Binder variants against an SCP2 sterol-binding domain-containing protein

The target was an SCP2 sterol-binding domain-containing protein from Actinomycetota.

Target sequence: MAKHQFLSDEWFETVQKLVDEHGADAPPQANVVVNLVVTDTPFGDERKMHMGARDGKGHWGTGHSDDADVTLTTDYVTAKEVFVSNNPQAGMQAFMAGKVKVQGDMAKLMASQQQGGNPKLQEAIQAATE

Starting binder: PPNLDEMRRLLPELDPNHPLVRRLRGWHQLAVDVYDELVRRGASEEEMRGYREDLRIIHRFFLEQKRELQ

Co-folded model of the target and the binder:
């Protein structure tokens, strides 16, 4: 399997295929959509995406969703550190360290972390990322 | 900080084996550790203001979840 740099154009294309294959399955109560802005990327521009679930169905793509509950802004180094971390508190650590700006319903995002996710999709994405 | 102290006092009232309570305890400890580091290095007022805003969000979430557990 070819691996792609985190958040590269090739990475987004690969992730979209994986989401199409796996992303229809979400926990039944999953109902939070998150917009992400990643700054200071090695690509010369900011990268924008959205992720999450609405009514138990996966919700992924490039760009921002008008339906999002919360928008997170962070730099590329921080985003990659959180993405590769085995620490389940890595996102909260980055937030409390001032490395992640949050706009919107943070309480809803925090509650969603208690419901689990789509581990097969996450494994597939991580296997395709360098 | 009064909201860190309140969370510390209230955590023992909750079932320590409940998965949500374990998560809340972890977030409280993280908030304590971040505060101690900010004080230790003499963080700026802007940094402390940002921390207090973040802590307010965590504290409110803590109280809401505690209410729902009881």
């Amino acid at each position: 399997m070819a691996k792609h740099q985190f958040l590269s154009d090739e990475w987004f294309e690969t992730v979209q295929k994986l989401v199409d294959e796996h992303g229809a399955d979400a926990p039944p109560q999953a109902n939070v959509v998150v917009n992400l802005v990643v700054t200071d990327t090695p690509f010369g521009d900011e990268r924008k995406m959205h992720m999450g679930a609405r009514d138990g169905k996966g919700h992924w793509g490039t760009g921002h969703s008008d339906d999002a509950d919360v928008t997170l802004t962070t730099d590329y180094v921080t985003a990659k550190e959180v993405f590769v971390s085995n620490n389940p508190q890595a996102g909260m650590q980055a937030f409390m360290a001032g490395k992640v700006k949050v706009q919107g319903d943070m309480a809803k995002l925090m509650a969603s972390q208690q419901q689990g996710g789509n581990p097969k999709l996450q494994e597939a994405i991580q296997a395709a990322t360098e | 900080p009064p909201n860190l102290d309140e969370m510390r006092r209230l955590l023992p009232e909750l079932d320590p084996n409940h998965p949500l309570v374990r998560r809340l305890r972890g977030w409280h400890q993280l908030a304590v550790d971040v505060y101690d580091e900010l004080v230790r290095r003499g963080a700026s007022e802007e940094e402390m203001r940002g921390y207090r805003e973040d802590l307010r969000i965590i504290h409110r979430f803590f109280l809401e979840q505690k209410r729902e557990l009881q």

All structures and effects on binding described here were predicted by computer, not measured in a laboratory.

1. L30Y replaced a leucine on the binder's second helix that lay against target Met92 and Gln93. The edit was expected to reduce affinity, so the starting design remained the running best. The binder could not be placed reliably; perhaps the tyrosine ring was too large to fit against the target helix.

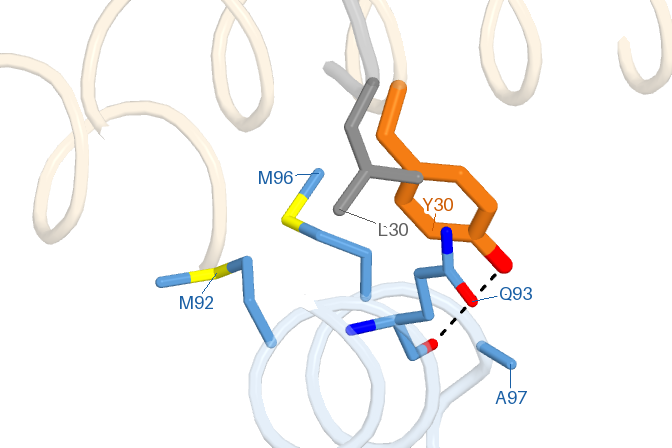
L30Y, with the old side chain in gray, the new one in orange, and target Met92, Gln93, Met96 and Ala97 in blue. These views use one predicted model apiece and draw its polar contacts as dashes; the text counts only contacts that most of the models share.

2. L20R, earlier in the same helix, changed a leucine touching target Gln114. Predicted affinity was enhanced, and this became the running best. Arg20 kept the contact and hydrogen-bonded to Gln114 through its own backbone, while binder Trp27, Ala31 and Phe61 picked up target Gln113, Met96 and Gln114, respectively. The benefit may have come from better overall seating more than from the charge.

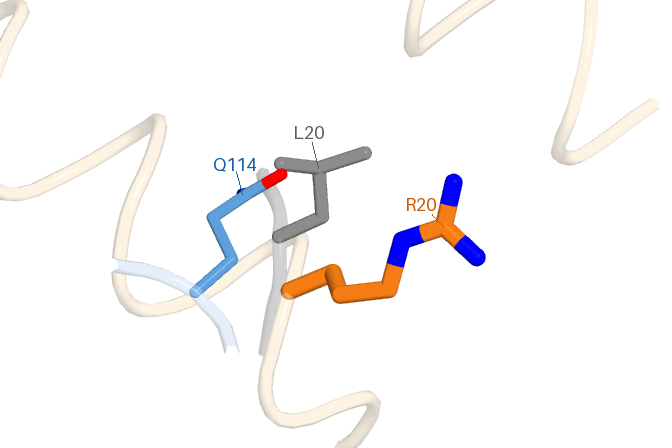
L20R beside target Gln114.

3. F61Y added a hydroxyl to a ring on the binder's third helix that rested on target Ala107, Met110, Ala111 and Gln114. A reduction in affinity was expected, and phenylalanine stayed. No trustworthy complex emerged, but burying a hydroxyl against this mostly nonpolar patch would probably be costly.

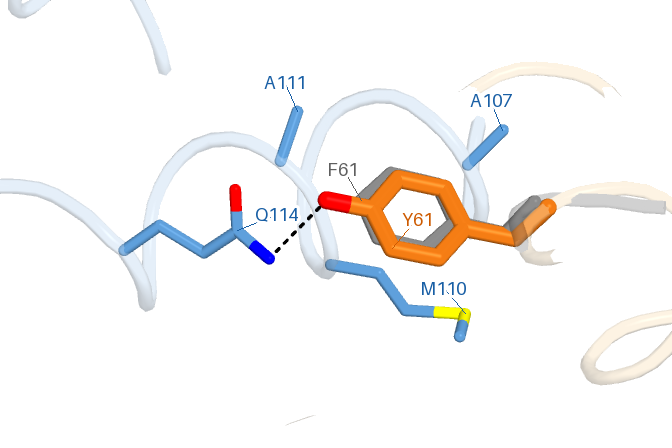
F61Y with target Ala107, Met110, Ala111 and Gln114.

4. L30I swapped the leucine, now touching target Gln89, Met92 and Gln93, for its isomer. This was expected to enhance affinity and was carried forward. Ile30 had the same neighbors, but binder Trp27 replaced the Gly26 backbone as hydrogen-bond partner to target Gln89, and binder Gln65 bonded to target Gln114. Branching nearer the backbone may have let the helices fit more snugly.

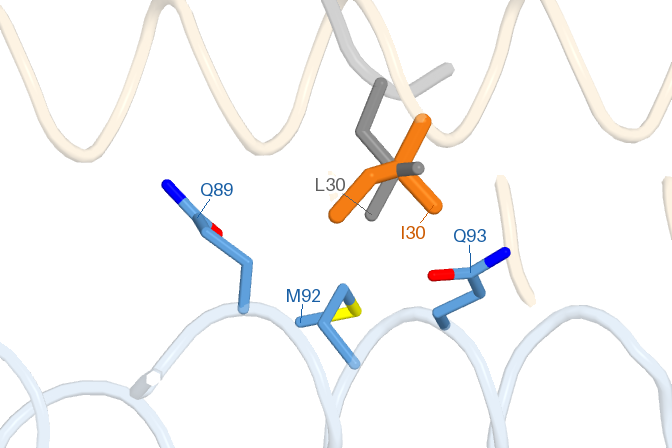
L30I among target Gln89, Met92 and Gln93.

5. G26D put an acid on the second helix, where glycine only grazed target Gln89. Expected affinity hardly moved, and the edit was not kept. Asp26 made equally little contact, suggesting that its side chain lay outside the useful interface.

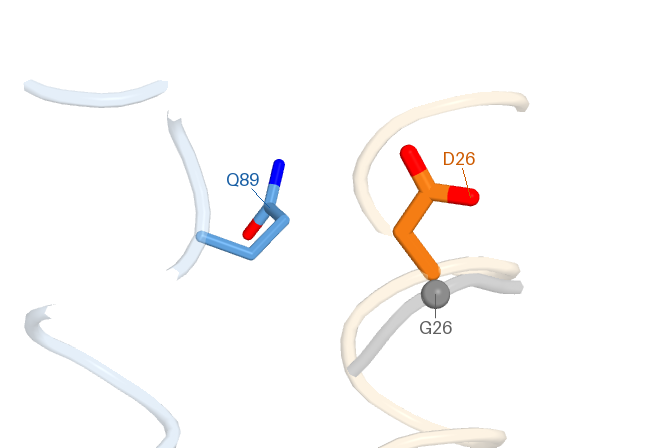
G26D near target Gln89.

6. L55E changed a third-helix leucine at the fringe of target Met96. With predicted affinity essentially unchanged, the running best stood. Glu55 remained peripheral. The hydrogen bond from binder Gln65 to target Gln114 disappeared, which suggested that it was worth little.

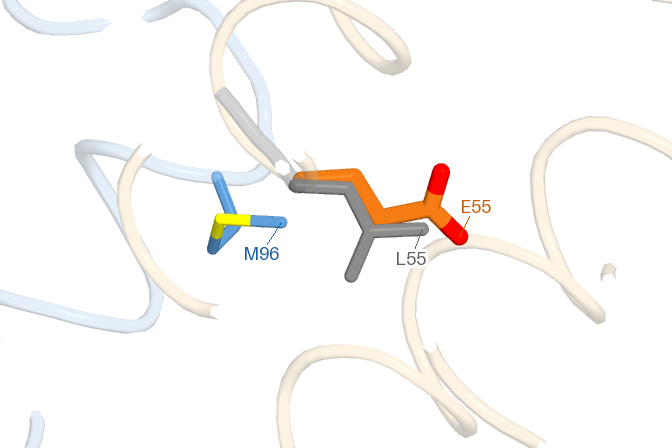
L55E near target Met96.

7. Q65W replaced that third-helix glutamine, still bonded to target Gln114 in the running best. The edit was expected to reduce affinity sharply and was dropped. Trp65 only brushed target Met110, binder Arg23 and Phe61 lost their packing against target Gln114, and binder Trp27 lost its bond to target Gln89. The bulky indole probably cost more by unsettling the interface than by removing the glutamine's bond.

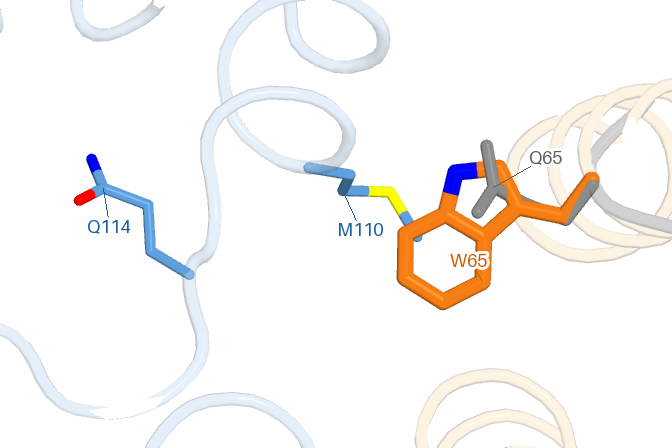
Q65W with target Met110 and Gln114.

8. W27K exchanged a second-helix tryptophan that hydrogen-bonded to target Gln89 and covered Met92, Met110 and Gln113. Modelled affinity was reduced, so tryptophan was retained. The binder docked differently, with its Lys27 against target Phe95 and Met96. A flexible, charged chain presumably could not stand in for a flat ring on the original methionine surface.

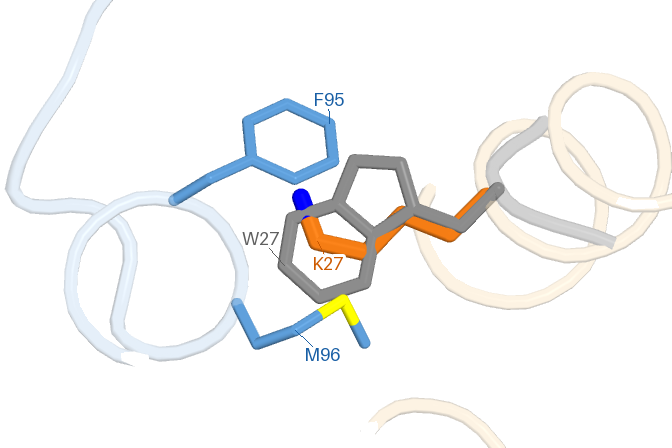
W27K with target Phe95 and Met96, the old binder superimposed on the new pose.

9. F61L put a smaller hydrophobic residue in place of the ring contacting target Met110, Ala111 and Gln114. A large reduction in affinity was predicted, and the running best held. The binding geometry was too uncertain to interpret. Taken with the tyrosine result, this suggested a patch that needed a side chain both broad and nonpolar.

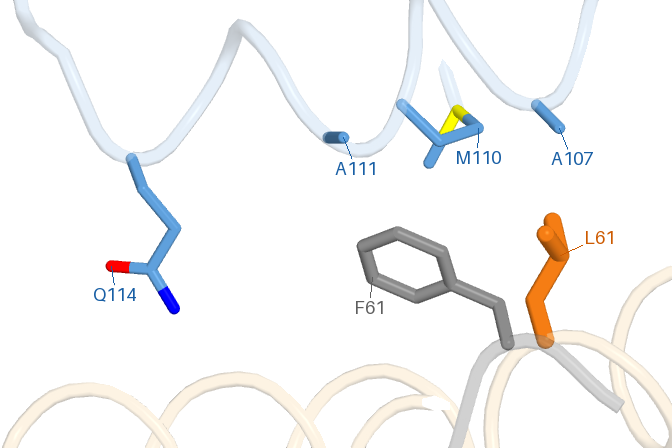
F61L with target Ala107, Met110, Ala111 and Gln114.

10. I30R introduced a long, charged side chain where isoleucine met target Gln89, Met92 and Gln93. It was expected to reduce affinity greatly, and Ile30 stayed. As with tyrosine here, no dependable pose was found, consistent with a tight site suited to compact aliphatic residues.

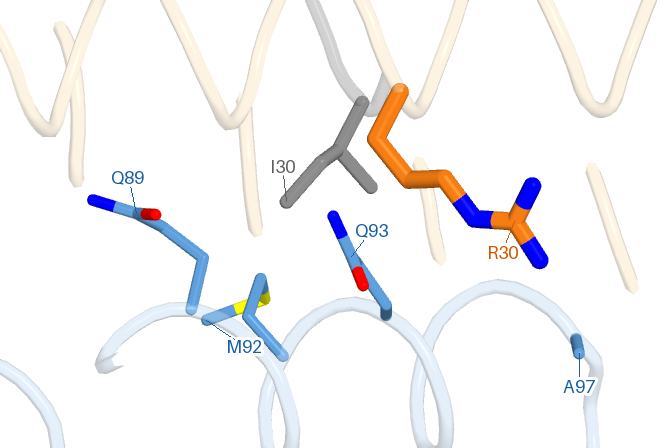
I30R among target Gln89, Met92, Gln93 and Ala97.

11. R23V removed a second-helix arginine that hydrogen-bonded to the backbone of target Gln113 and leaned on Gln114. Computed affinity was strongly reduced, and the edit was discarded. Val23 still touched Gln114, but its short side chain could donate no hydrogen bond, the likely cause of the loss.

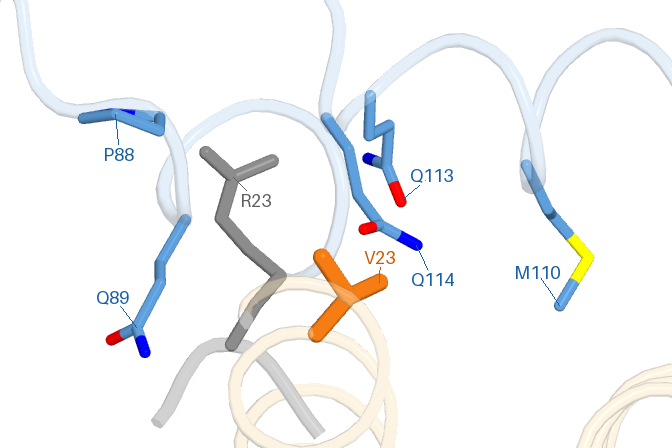
R23V with target Pro88, Gln89, Met110, Gln113 and Gln114.

12. D54R reversed the charge of a third-helix aspartate lying against target Phe95. This design was expected to enhance affinity greatly and became the running best. Arg54 hydrogen-bonded to the backbones of target Phe95 and Met96 and packed against both, as well as Gly98. Binder Ile58 traded target Met110 for Phe95, and binder Gln65 lost its bond to target Gln114. Carbonyls exposed at the end of a helix attract positive hydrogen-bond donors, which probably explained the preference for arginine.

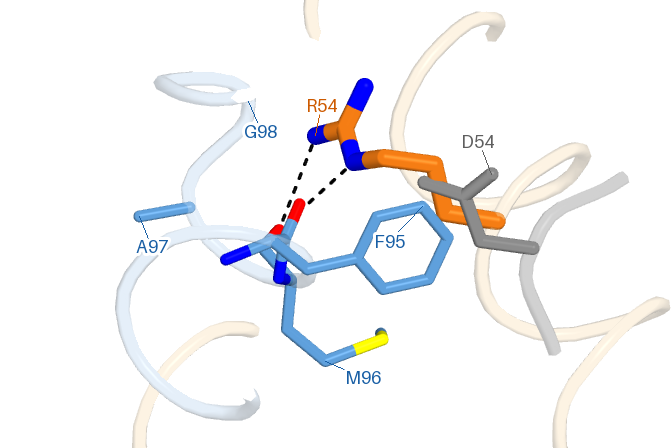
D54R beside target Phe95, Met96, Ala97 and Gly98.

13. R20V shortened an arginine that by now simply rested on target Gln114. No appreciable change in affinity was expected, and Arg20 was kept. Valine preserved the contact, so in this background the position apparently needed neither length nor charge. The contacts did not explain why leucine had fared worse earlier.

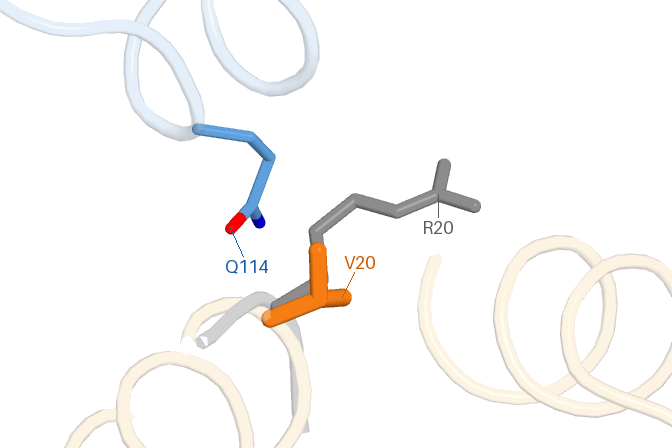
R20V beside target Gln114.

14. W27Y substituted a smaller aromatic for the indole on target Met92, Met110 and Gln113. Predicted affinity stayed about level, leaving the running best in place. Tyr27 touched target Gln89 and Met92. Elsewhere, binder Val34 reached target Ala97, binder Gln65 regained its bond to target Gln114, and binder Ile58 left target Phe95. Given the lysine result, an aromatic face seemed to be what mattered.

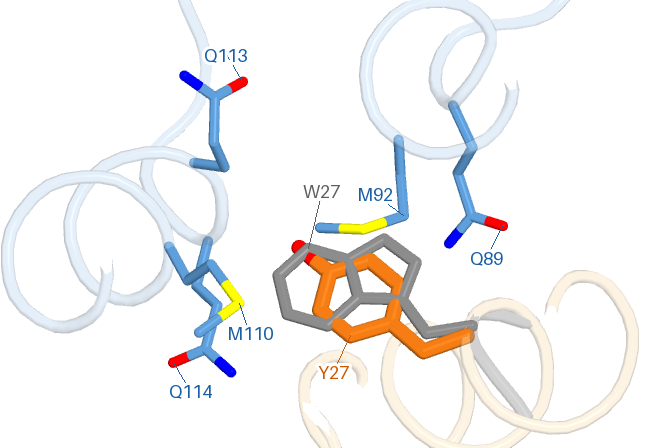
W27Y with target Gln89, Met92, Met110, Gln113 and Gln114.

15. Y51F took the hydroxyl off a third-helix tyrosine in contact with target Met96. The edit was expected to leave affinity much as it was and was not adopted. Phe51 made the same contact, implying that the hydroxyl contributed little.

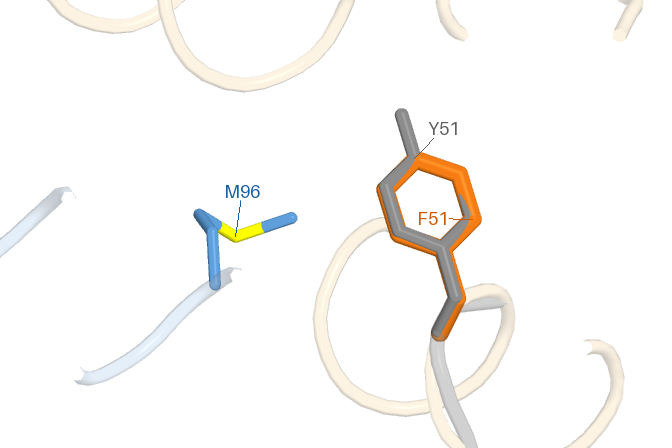
Y51F beside target Met96.

16. Y51L replaced the same tyrosine, still against target Met96, with an aliphatic residue. Expected affinity was again similar, and Tyr51 remained. Leu51 kept the contact, binder Ala31 and Val34 gained target Met96 and Ala97, respectively, and binder Ile57 lost target Met106. Hydrophobic contact without a ring appeared sufficient here.

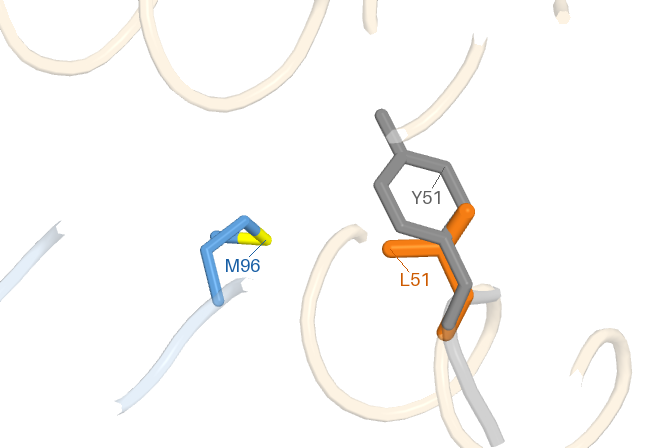
Y51L beside target Met96.

The best design overall carried L20R+L30I+D54R. Its interface was modelled with confidence, and its predicted affinity was greatly enhanced over the start.

Final binder: PPNLDEMRRLLPELDPNHPRVRRLRGWHQIAVDVYDELVRRGASEEEMRGYRERLRIIHRFFLEQKRELQ

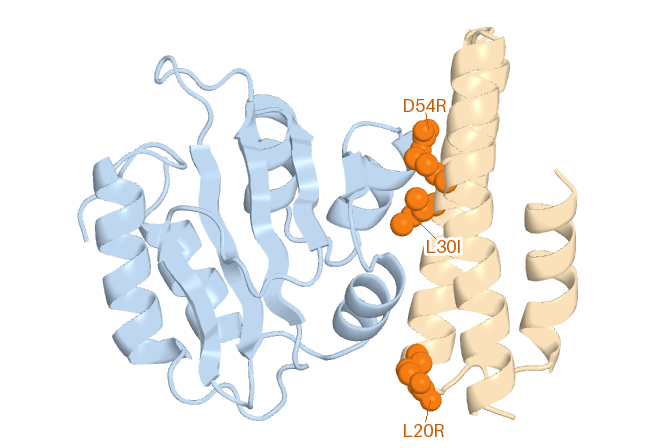
The final complex, with the target in pale blue, the binder in pale orange, and the side chains changed by L20R+L30I+D54R as orange spheres.

The predictions favored a binder whose two contacting helices covered the target's methionine-rich surface and hydrogen-bonded to its backbone. Arginine served best among the residues tried at both bonding positions: binder Arg54 engaged target Phe95 and Met96, and binder Arg23 engaged target Gln113.

In the hydrophobic center, they favored isoleucine at binder position 30, tryptophan or tyrosine at 27 over target Met92, and phenylalanine at 61 against target Ala107, Met110 and Ala111. Binder Val34, Ile57 and Ile58 completed this surface but were never varied. The binder's margins were more forgiving: position 20 accepted arginine or valine, 51 accepted tyrosine, phenylalanine or leucine, and 26 and 55 tolerated acids.

The binder choices to avoid, by these predictions, were large or charged residues at 30, lysine at 27, an added hydroxyl or a missing ring at 61, tryptophan's bulk at 65, a short nonpolar residue at 23, and an acid at 54.